# Mutating an antibody against the USP20 DUSP domain

The target was the DUSP domain of ubiquitin carboxyl-terminal hydrolase 20 (USP20) from Pongo abelii.

Target sequence: ALAKRRRIEIDTFIKLNKAFQAEESPGIIYCISMQWFREWEAFVKGKDNEPPGPIDNSRIAQVKGSGHVQLKQGADYGQISEETWTYLNSLYGGGPEIAIRQSV

Starting Fv, with heavy (HC) and light (LC) chains each numbered sequentially: VH: QVQLQQSGPRLVRPSQTLSLTCAISGDSVSSSNAEWSWIRQSPSRGLEWLGRTYYFSKWNDDYAVSVKSRITVNPDTSRNQFTLQLNSVTPEDTALYYCARDPDSPFLPLGEFAYWGQGTLVTVSS VL: QSALTQPASVSGSPGQSITISCTGTSSDVEDYLYVSWYQQHPDKAPKVLLYEDSERASGVSSRFSGSKSGNTASLTISGLQAEDQADYHCSSYAIGGTVVFGGGTKLTVL

A model of the two together, with the target as the first chain:
Amino acid sequence: ALAKRRRIEIDTFIKLNKAFQAEESPGIIYCISMQWFREWEAFVKGKDNEPPGPIDNSRIAQVKGSGHVQLKQGADYGQISEETWTYLNSLYGGGPEIAIRQSV
Amino acid sequence: QVQLQQSGPRLVRPSQTLSLTCAISGDSVSSSNAEWSWIRQSPSRGLEWLGRTYYFSKWNDDYAVSVKSRITVNPDTSRNQFTLQLNSVTPEDTALYYCARDPDSPFLPLGEFAYWGQGTLVTVSS
Amino acid sequence: QSALTQPASVSGSPGQSITISCTGTSSDVEDYLYVSWYQQHPDKAPKVLLYEDSERASGVSSRFSGSKSGNTASLTISGLQAEDQADYHCSSYAIGGTVVFGGGTKLTVL
């Protein structure tokens, strides 16, 4: 059961991420905390048997408008598709939802 | 653009420690999206992954079961390199040693090796 | 941990298609994630051909393709050329964080 859950989650993410990377001009992209994402990664890779809790984007949301701390893509947050956000959020809940509109 | 350059001795006596260094250019050893591995190759066992080190929040490592009691992979941020130490070597540790890094993937390292050092043949004998 | 099994050798003539298998045990299918494939010419480091079962690495010819069914991954080389003569290795990420390689396959182009 645990092994099957892990497989479904990682396969779904890879499929959705491949679709996102192939997208030429996504209109909206979503942010995900890399701290949370690495907990999910450890779970789906079998390094940790505890699944992550709800998605916690609170630090990203808090800092975005402050100007006191600069966030780094890849280290602090990642960019994912709406479909990937919806999928992970449907499994784990949490937030806040952070979307960035892309210009055409 | 990422390049890996190996160095270290080519002859080690049994019971001693094998030490190899992998210098990195075009990337940082502390990059949050990279995992740094050692892999060896011998005629009898083929390719064999030994272990990795990577930084996220803290330094992390994973080691193959076959060598876990004897291996350490250490980062060196000041010199932008990482090292292999393999203790208590025997002639069965004679192999061609490679360092390697995963591909440029935004999210999920999956045990894939896109960048390889040039290889160092290490002989363990008296 | 279970090893990945590859044939020791395969051969083909120029222009043919050949397939190299990489098989885990049935219990190990659930313990492995995605398969990668590497080409290795003599005295050279391995070069990644495919990752994530079927994704070609940058600059790799479309003559190389991959698939996976059950606990067996396959590398197919179509339009075989003399320069394809090399050793081929599969690998997979084992659940729990280790990586395993197959024993390797020597491809001879006749």

All structures and binding changes here were computed predictions, unconfirmed by measurement.

## 1. HC F56Y + HC P109L

The predicted effect of HC F56Y + HC P109L on binding was detrimental, so the starting design remained the reference. HC Y56 still rested against target R38. In CDR-H3, HC L109 reached target I10 and F37 as HC L108 lost them, suggesting that the leucines competed for one hydrophobic patch.

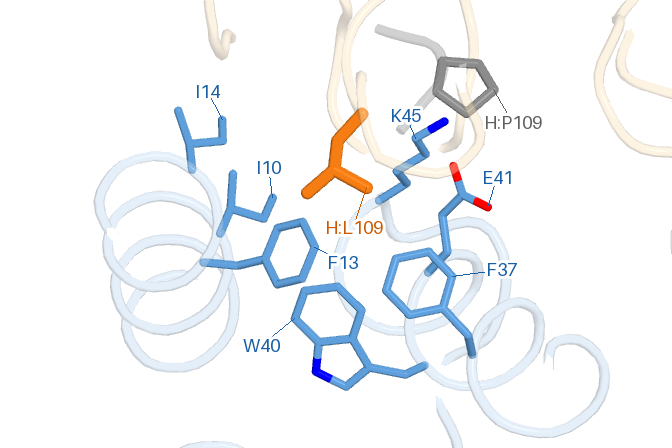
HC P109L near target F13, F37 and W40, with the old side chain overlaid in gray, the new in orange and target residues in blue. Each close-up shows one of several predicted models, with close polar atoms joined by dashes; only those that persist from model to model count as bonds in the text.

## 2. HC S32Y + LC Y34N

In simulations, the HC S32Y + LC Y34N variant was predicted to bind less favorably than the reference. HC Y32 kept touching target A75 but lost hydrogen bonds to R38 and G74. The shorter LC N34 gave up both a hydrogen bond to target D11 and packing against I14. Either site could explain the decline.

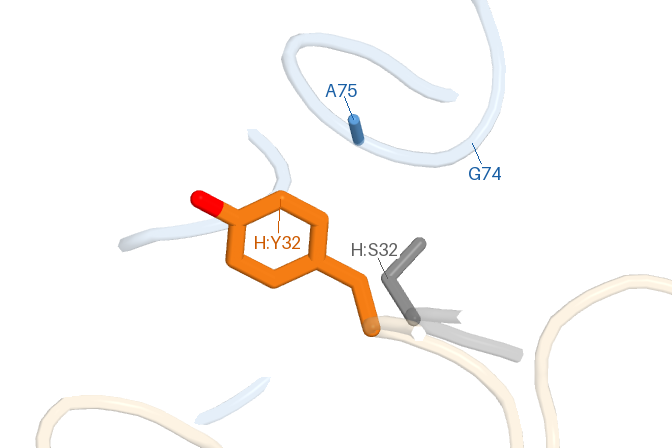
HC S32Y beside target G74 and A75.

## 3. HC Y54L + LC Y93D

Modelled in the reference, HC Y54L + LC Y93D seemed strongly unfavorable to binding. HC Y54 had hydrogen-bonded to target K47, which a leucine side chain cannot do, and LC Y93 had lain against target K45. The variant could not be placed reliably, leaving its new contacts unknown.

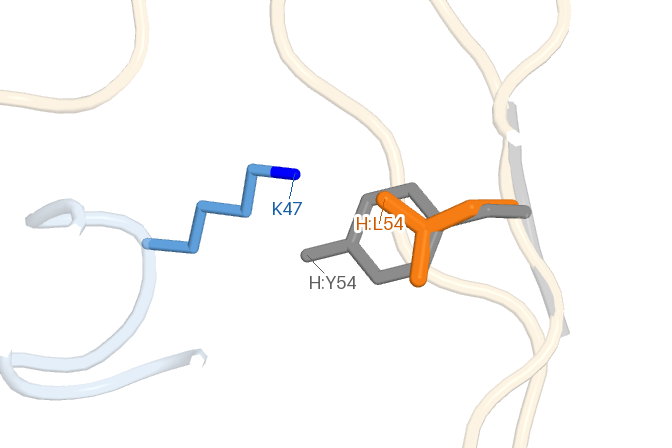
HC Y54L near target K47, with the old binder overlaid on the new pose.

## 4. LC Y93D + LC I95W

When LC Y93D + LC I95W entered the reference, predicted binding held steady, and neither was kept. LC D93 traded packing for a salt bridge with target K45, while LC W95 extended to target A3, R6 and G46. These gains may have been offset by HC L108 losing target I10 and F37.

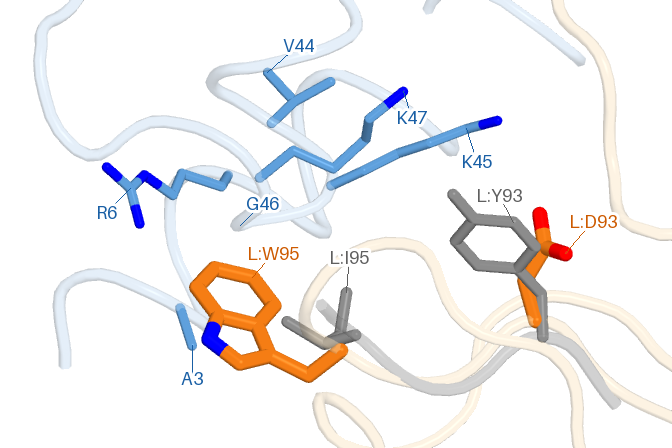
LC Y93D + LC I95W near target A3, R6, K45 and G46.

## 5. HC P106W + HC L108W

Swapping in HC P106W + HC L108W left a far weaker predicted binder. Both tryptophans covered more of the target's hydrophobic surface, but the pose shifted and hydrogen bonds to target G74 and K47 disappeared. The extra CDR-H3 bulk probably displaced the neighboring loops.

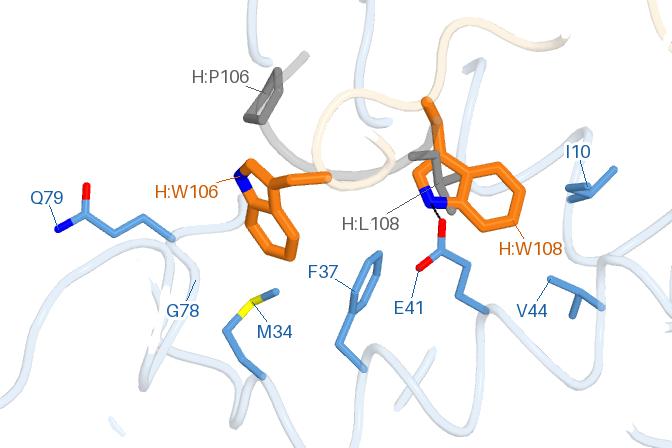
HC P106W + HC L108W among target I10, M34, F37 and E41.

## 6. HC R52Y + HC F107L

The computed effect of HC R52Y + HC F107L was detrimental. HC Y52 replaced a like-charge pairing with a hydrogen bond to target K47, but that lysine lost its bonds to HC Y54 and HC D62. Meanwhile, HC L107 retained target F13, M34 and F37 but fell short of G78 and I80, which phenylalanine had reached.

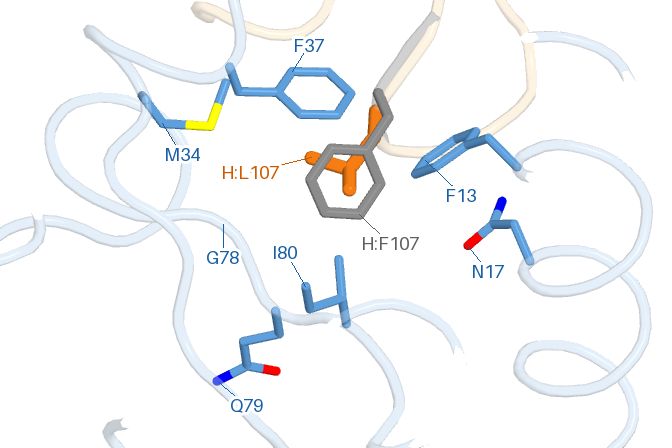
HC F107L among target F13, M34, F37, G78 and I80.

## 7. HC Y54Q + LC Y32P

In the simulated complex, HC Y54Q + LC Y32P had less favorable predicted binding than the reference. LC P32 preserved the backbone hydrogen bond to target R7, whereas HC Q54 lost the bond to target K47. Together with variant 3, this suggested that tyrosine's reach mattered, although neither variant isolated it.

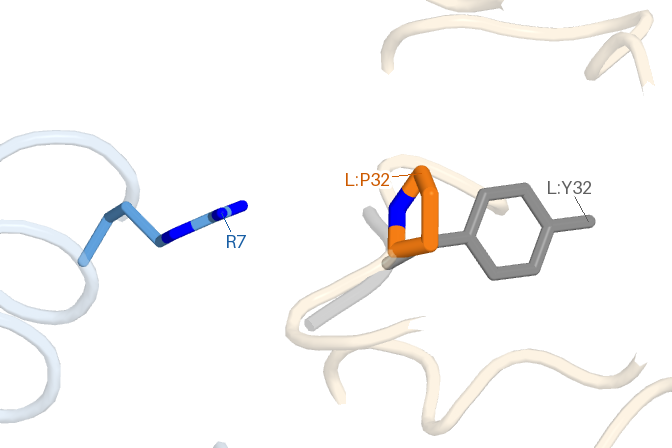
LC Y32P beside target R7.

## 8. HC F107I + HC L108I

HC F107I + HC L108I appeared unfavorable to predicted binding. HC I107 lost target M34, G78 and I80 and the backbone bond to R38, while HC I108 lost target I10 and I14. Hydrophobicity alone seemed insufficient, perhaps because isoleucine branches close to the backbone and fitted this surface poorly.

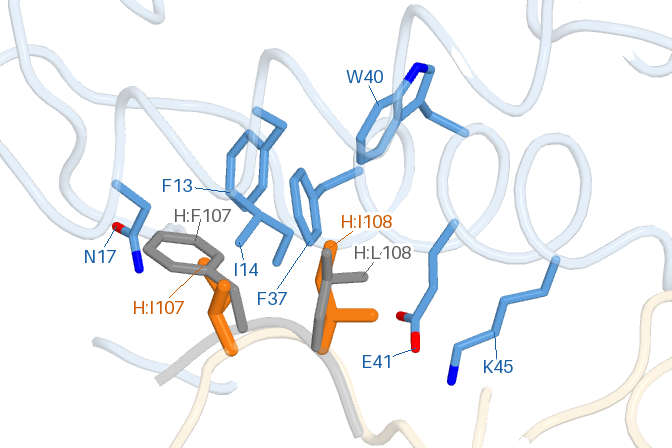
HC F107I + HC L108I near target F13, F37, W40 and E41.

## 9. HC F56Y + LC I95V

When HC F56Y + LC I95V was introduced, predicted binding improved slightly, making this the new reference. In CDR-H2, HC Y56 stayed against target R38 and gained a hydrogen bond to E41, plausibly through its hydroxyl. The smaller LC V95 only grazed target K45. HC F56Y had made no such bond in variant 1, so any benefit probably depended on context.

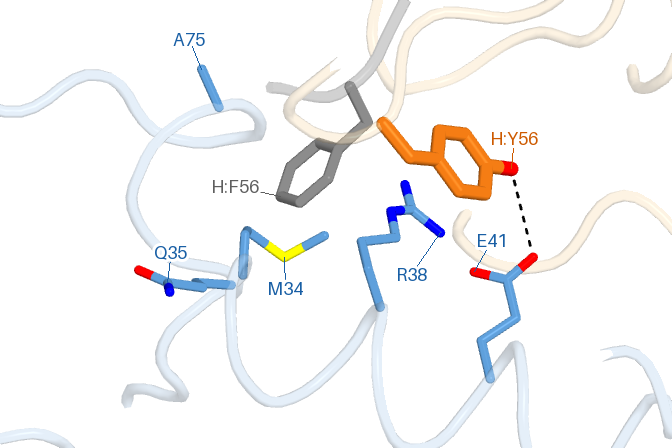
HC F56Y beside target R38 and E41.

## 10. HC S57G + HC P109L

Swapping in HC S57G + HC P109L gave an about equally good predicted binder, and the reference stood. HC position 57 had no stable target contact before or after. HC L109 kept proline's backbone hydrogen bond to target K45, an interaction that needs no particular side chain.

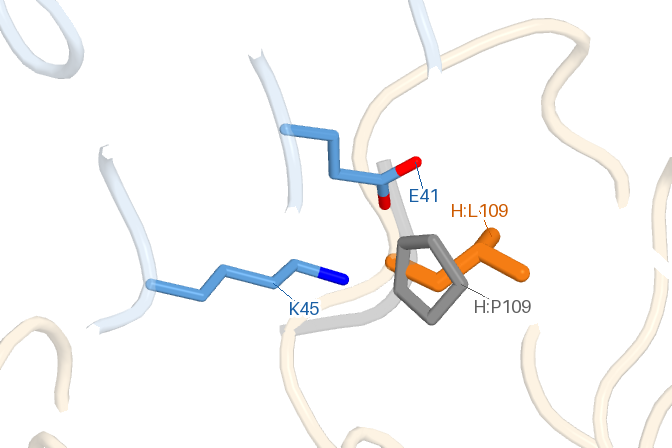
HC P109L beside target E41 and K45.

## 11. HC E35D + HC P109W

The modelled effect of HC E35D + HC P109W was severely detrimental. In the reference, HC E35 sat near the like-charged target E41 but formed a salt bridge with K45. A shorter acid might miss that lysine, and tryptophan might crowd CDR-H3, but no dependable pose emerged to support either idea.

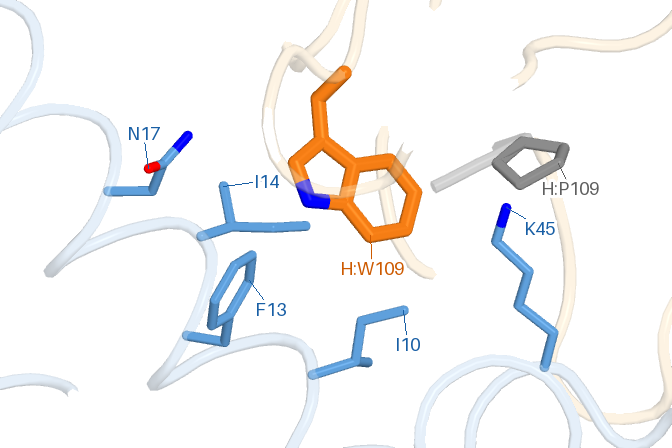
HC P109W near target I10, F13 and K45, with the old binder overlaid on the new pose.

## 12. HC Y56F + HC P109K

In simulations, HC Y56F + HC P109K was predicted to bind about as favorably as the reference and was not adopted. HC F56 lost the hydrogen bond to target E41 and settled against M34, Q35 and R38. HC K109 bonded through its backbone to both target E41 and K45, possibly compensating.

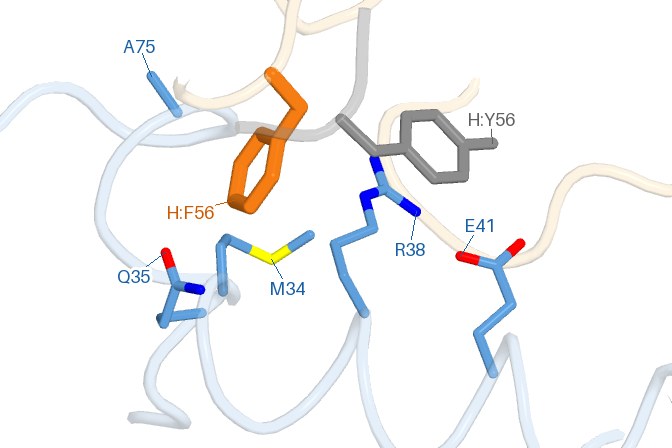
HC Y56F near target M34, Q35, R38 and E41.

## 13. HC E35Q + LC L33Y

HC E35Q + LC L33Y seemed highly unfavorable in the model, which yielded no trustworthy pose. Glutamine removed the charge that had paired with target K45, while tyrosine enlarged a residue whose backbone had bonded to target R7. As in variant 11, losing HC E35 was a plausible but unproven cause.

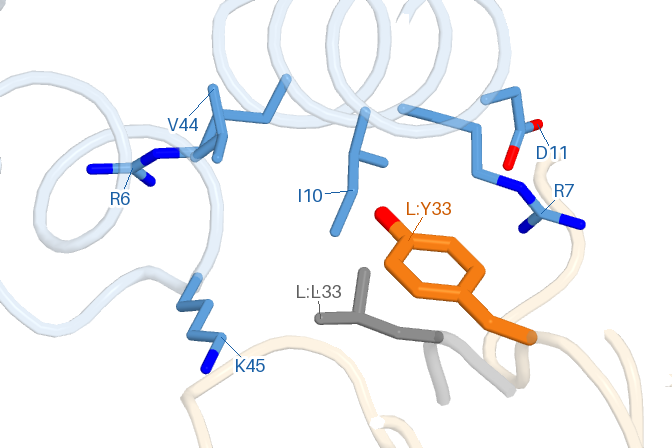
LC L33Y near target R7, I10 and D11.

## 14. HC F107P + LC E55Y

When HC F107P + LC E55Y was introduced, predicted binding declined sharply. The mutations removed the aromatic ring spanning target F13, M34 and F37, along with an acid paired with target K18. Either loss could have mattered, but the new pose was too uncertain to interpret.

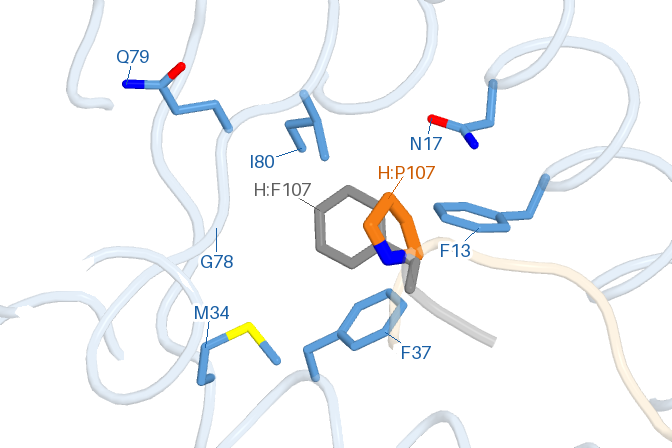
HC F107P near target F13, M34, F37 and I80.

## 15. HC P109L + LC A94V

Swapping in HC P109L + LC A94V produced a stronger predicted binder, which became the reference. HC L109 kept the backbone bond to target K45, and LC V94, like alanine, only brushed that lysine. These contacts did not explain the gain. Earlier variants carrying HC P109L had not improved, hinting at LC A94V or the combination.

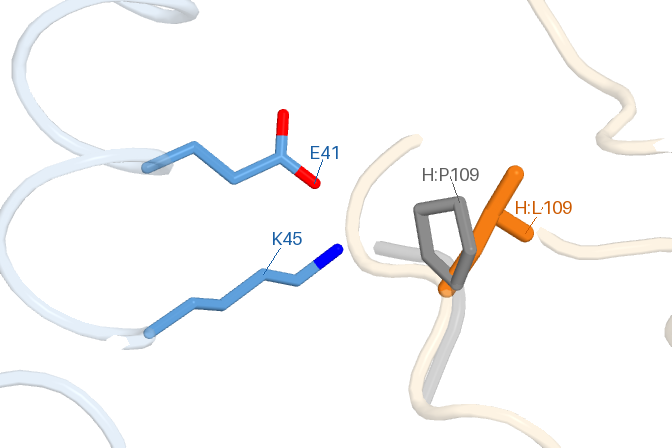
HC P109L beside target E41 and K45.

## 16. HC A34V + HC S57G

The predicted effect of HC A34V + HC S57G was neutral, leaving the reference unchanged. HC position 34 made no lasting target contact with either side chain, and HC G57 merely skimmed target R38, consistent with both lying outside the interface's core.

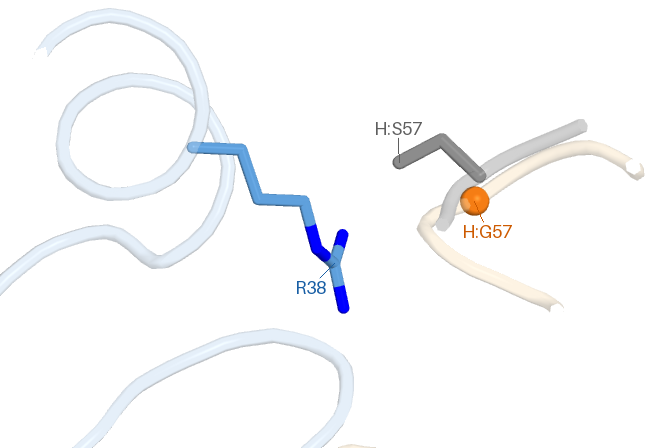
HC S57G beside target R38.

## 17. HC A34V + HC D102T

In simulations, HC A34V + HC D102T was predicted to bind more favorably than the reference and replaced it. Neither position steadily touched the target, before or after. Elsewhere, HC P106 gained a backbone bond to target R38, and HC L108 regained target W40. Removing a charge from CDR-H3 may have reshaped the loop, although HC D102T was never tested alone.

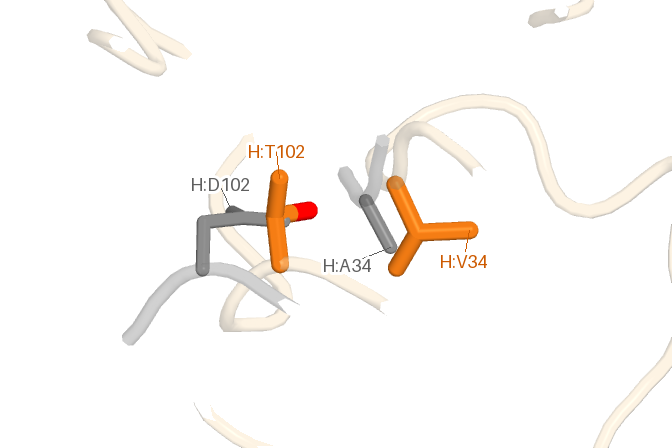
HC A34V + HC D102T, with no target residue close enough to draw.

## What the predictions favored

Variant 17 was the best overall, with far better predicted binding than the start. It carried HC A34V + HC F56Y + HC D102T + HC P109L + LC A94V + LC I95V.

Final sequence: VH: QVQLQQSGPRLVRPSQTLSLTCAISGDSVSSSNVEWSWIRQSPSRGLEWLGRTYYYSKWNDDYAVSVKSRITVNPDTSRNQFTLQLNSVTPEDTALYYCARTPDSPFLLLGEFAYWGQGTLVTVSS VL: QSALTQPASVSGSPGQSITISCTGTSSDVEDYLYVSWYQQHPDKAPKVLLYEDSERASGVSSRFSGSKSGNTASLTISGLQAEDQADYHCSSYVVGGTVVFGGGTKLTVL

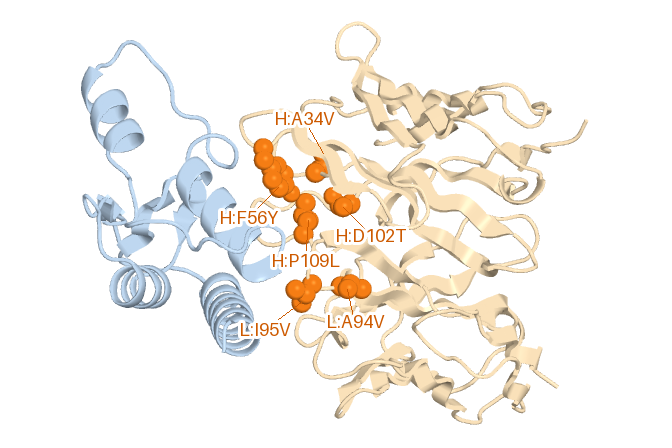
The final complex, with the target pale blue, the binder pale orange and mutated side chains as orange spheres.

The predictions favored a closely fitted hydrophobic center: aromatic HC F107 against target F13, M34, F37 and I80, and HC L108 against target I10, I14 and W40.

Around it, they favored polar partners for the target's charges. HC Y54 and acidic HC D62 held target K47, LC E52 and LC E55 paired with target K18, and LC Y34 hydrogen-bonded to target D11. Target R38 lay against HC Y56, while target K45 took backbone bonds from HC L109 and LC G96.

The models argued against shrinking the central pair, crowding CDR-H3 with tryptophan, or replacing HC E35, HC Y54 or LC Y34, though every mutation was tested with a partner. Predicted gains came from keeping those anchors and making modest changes around them.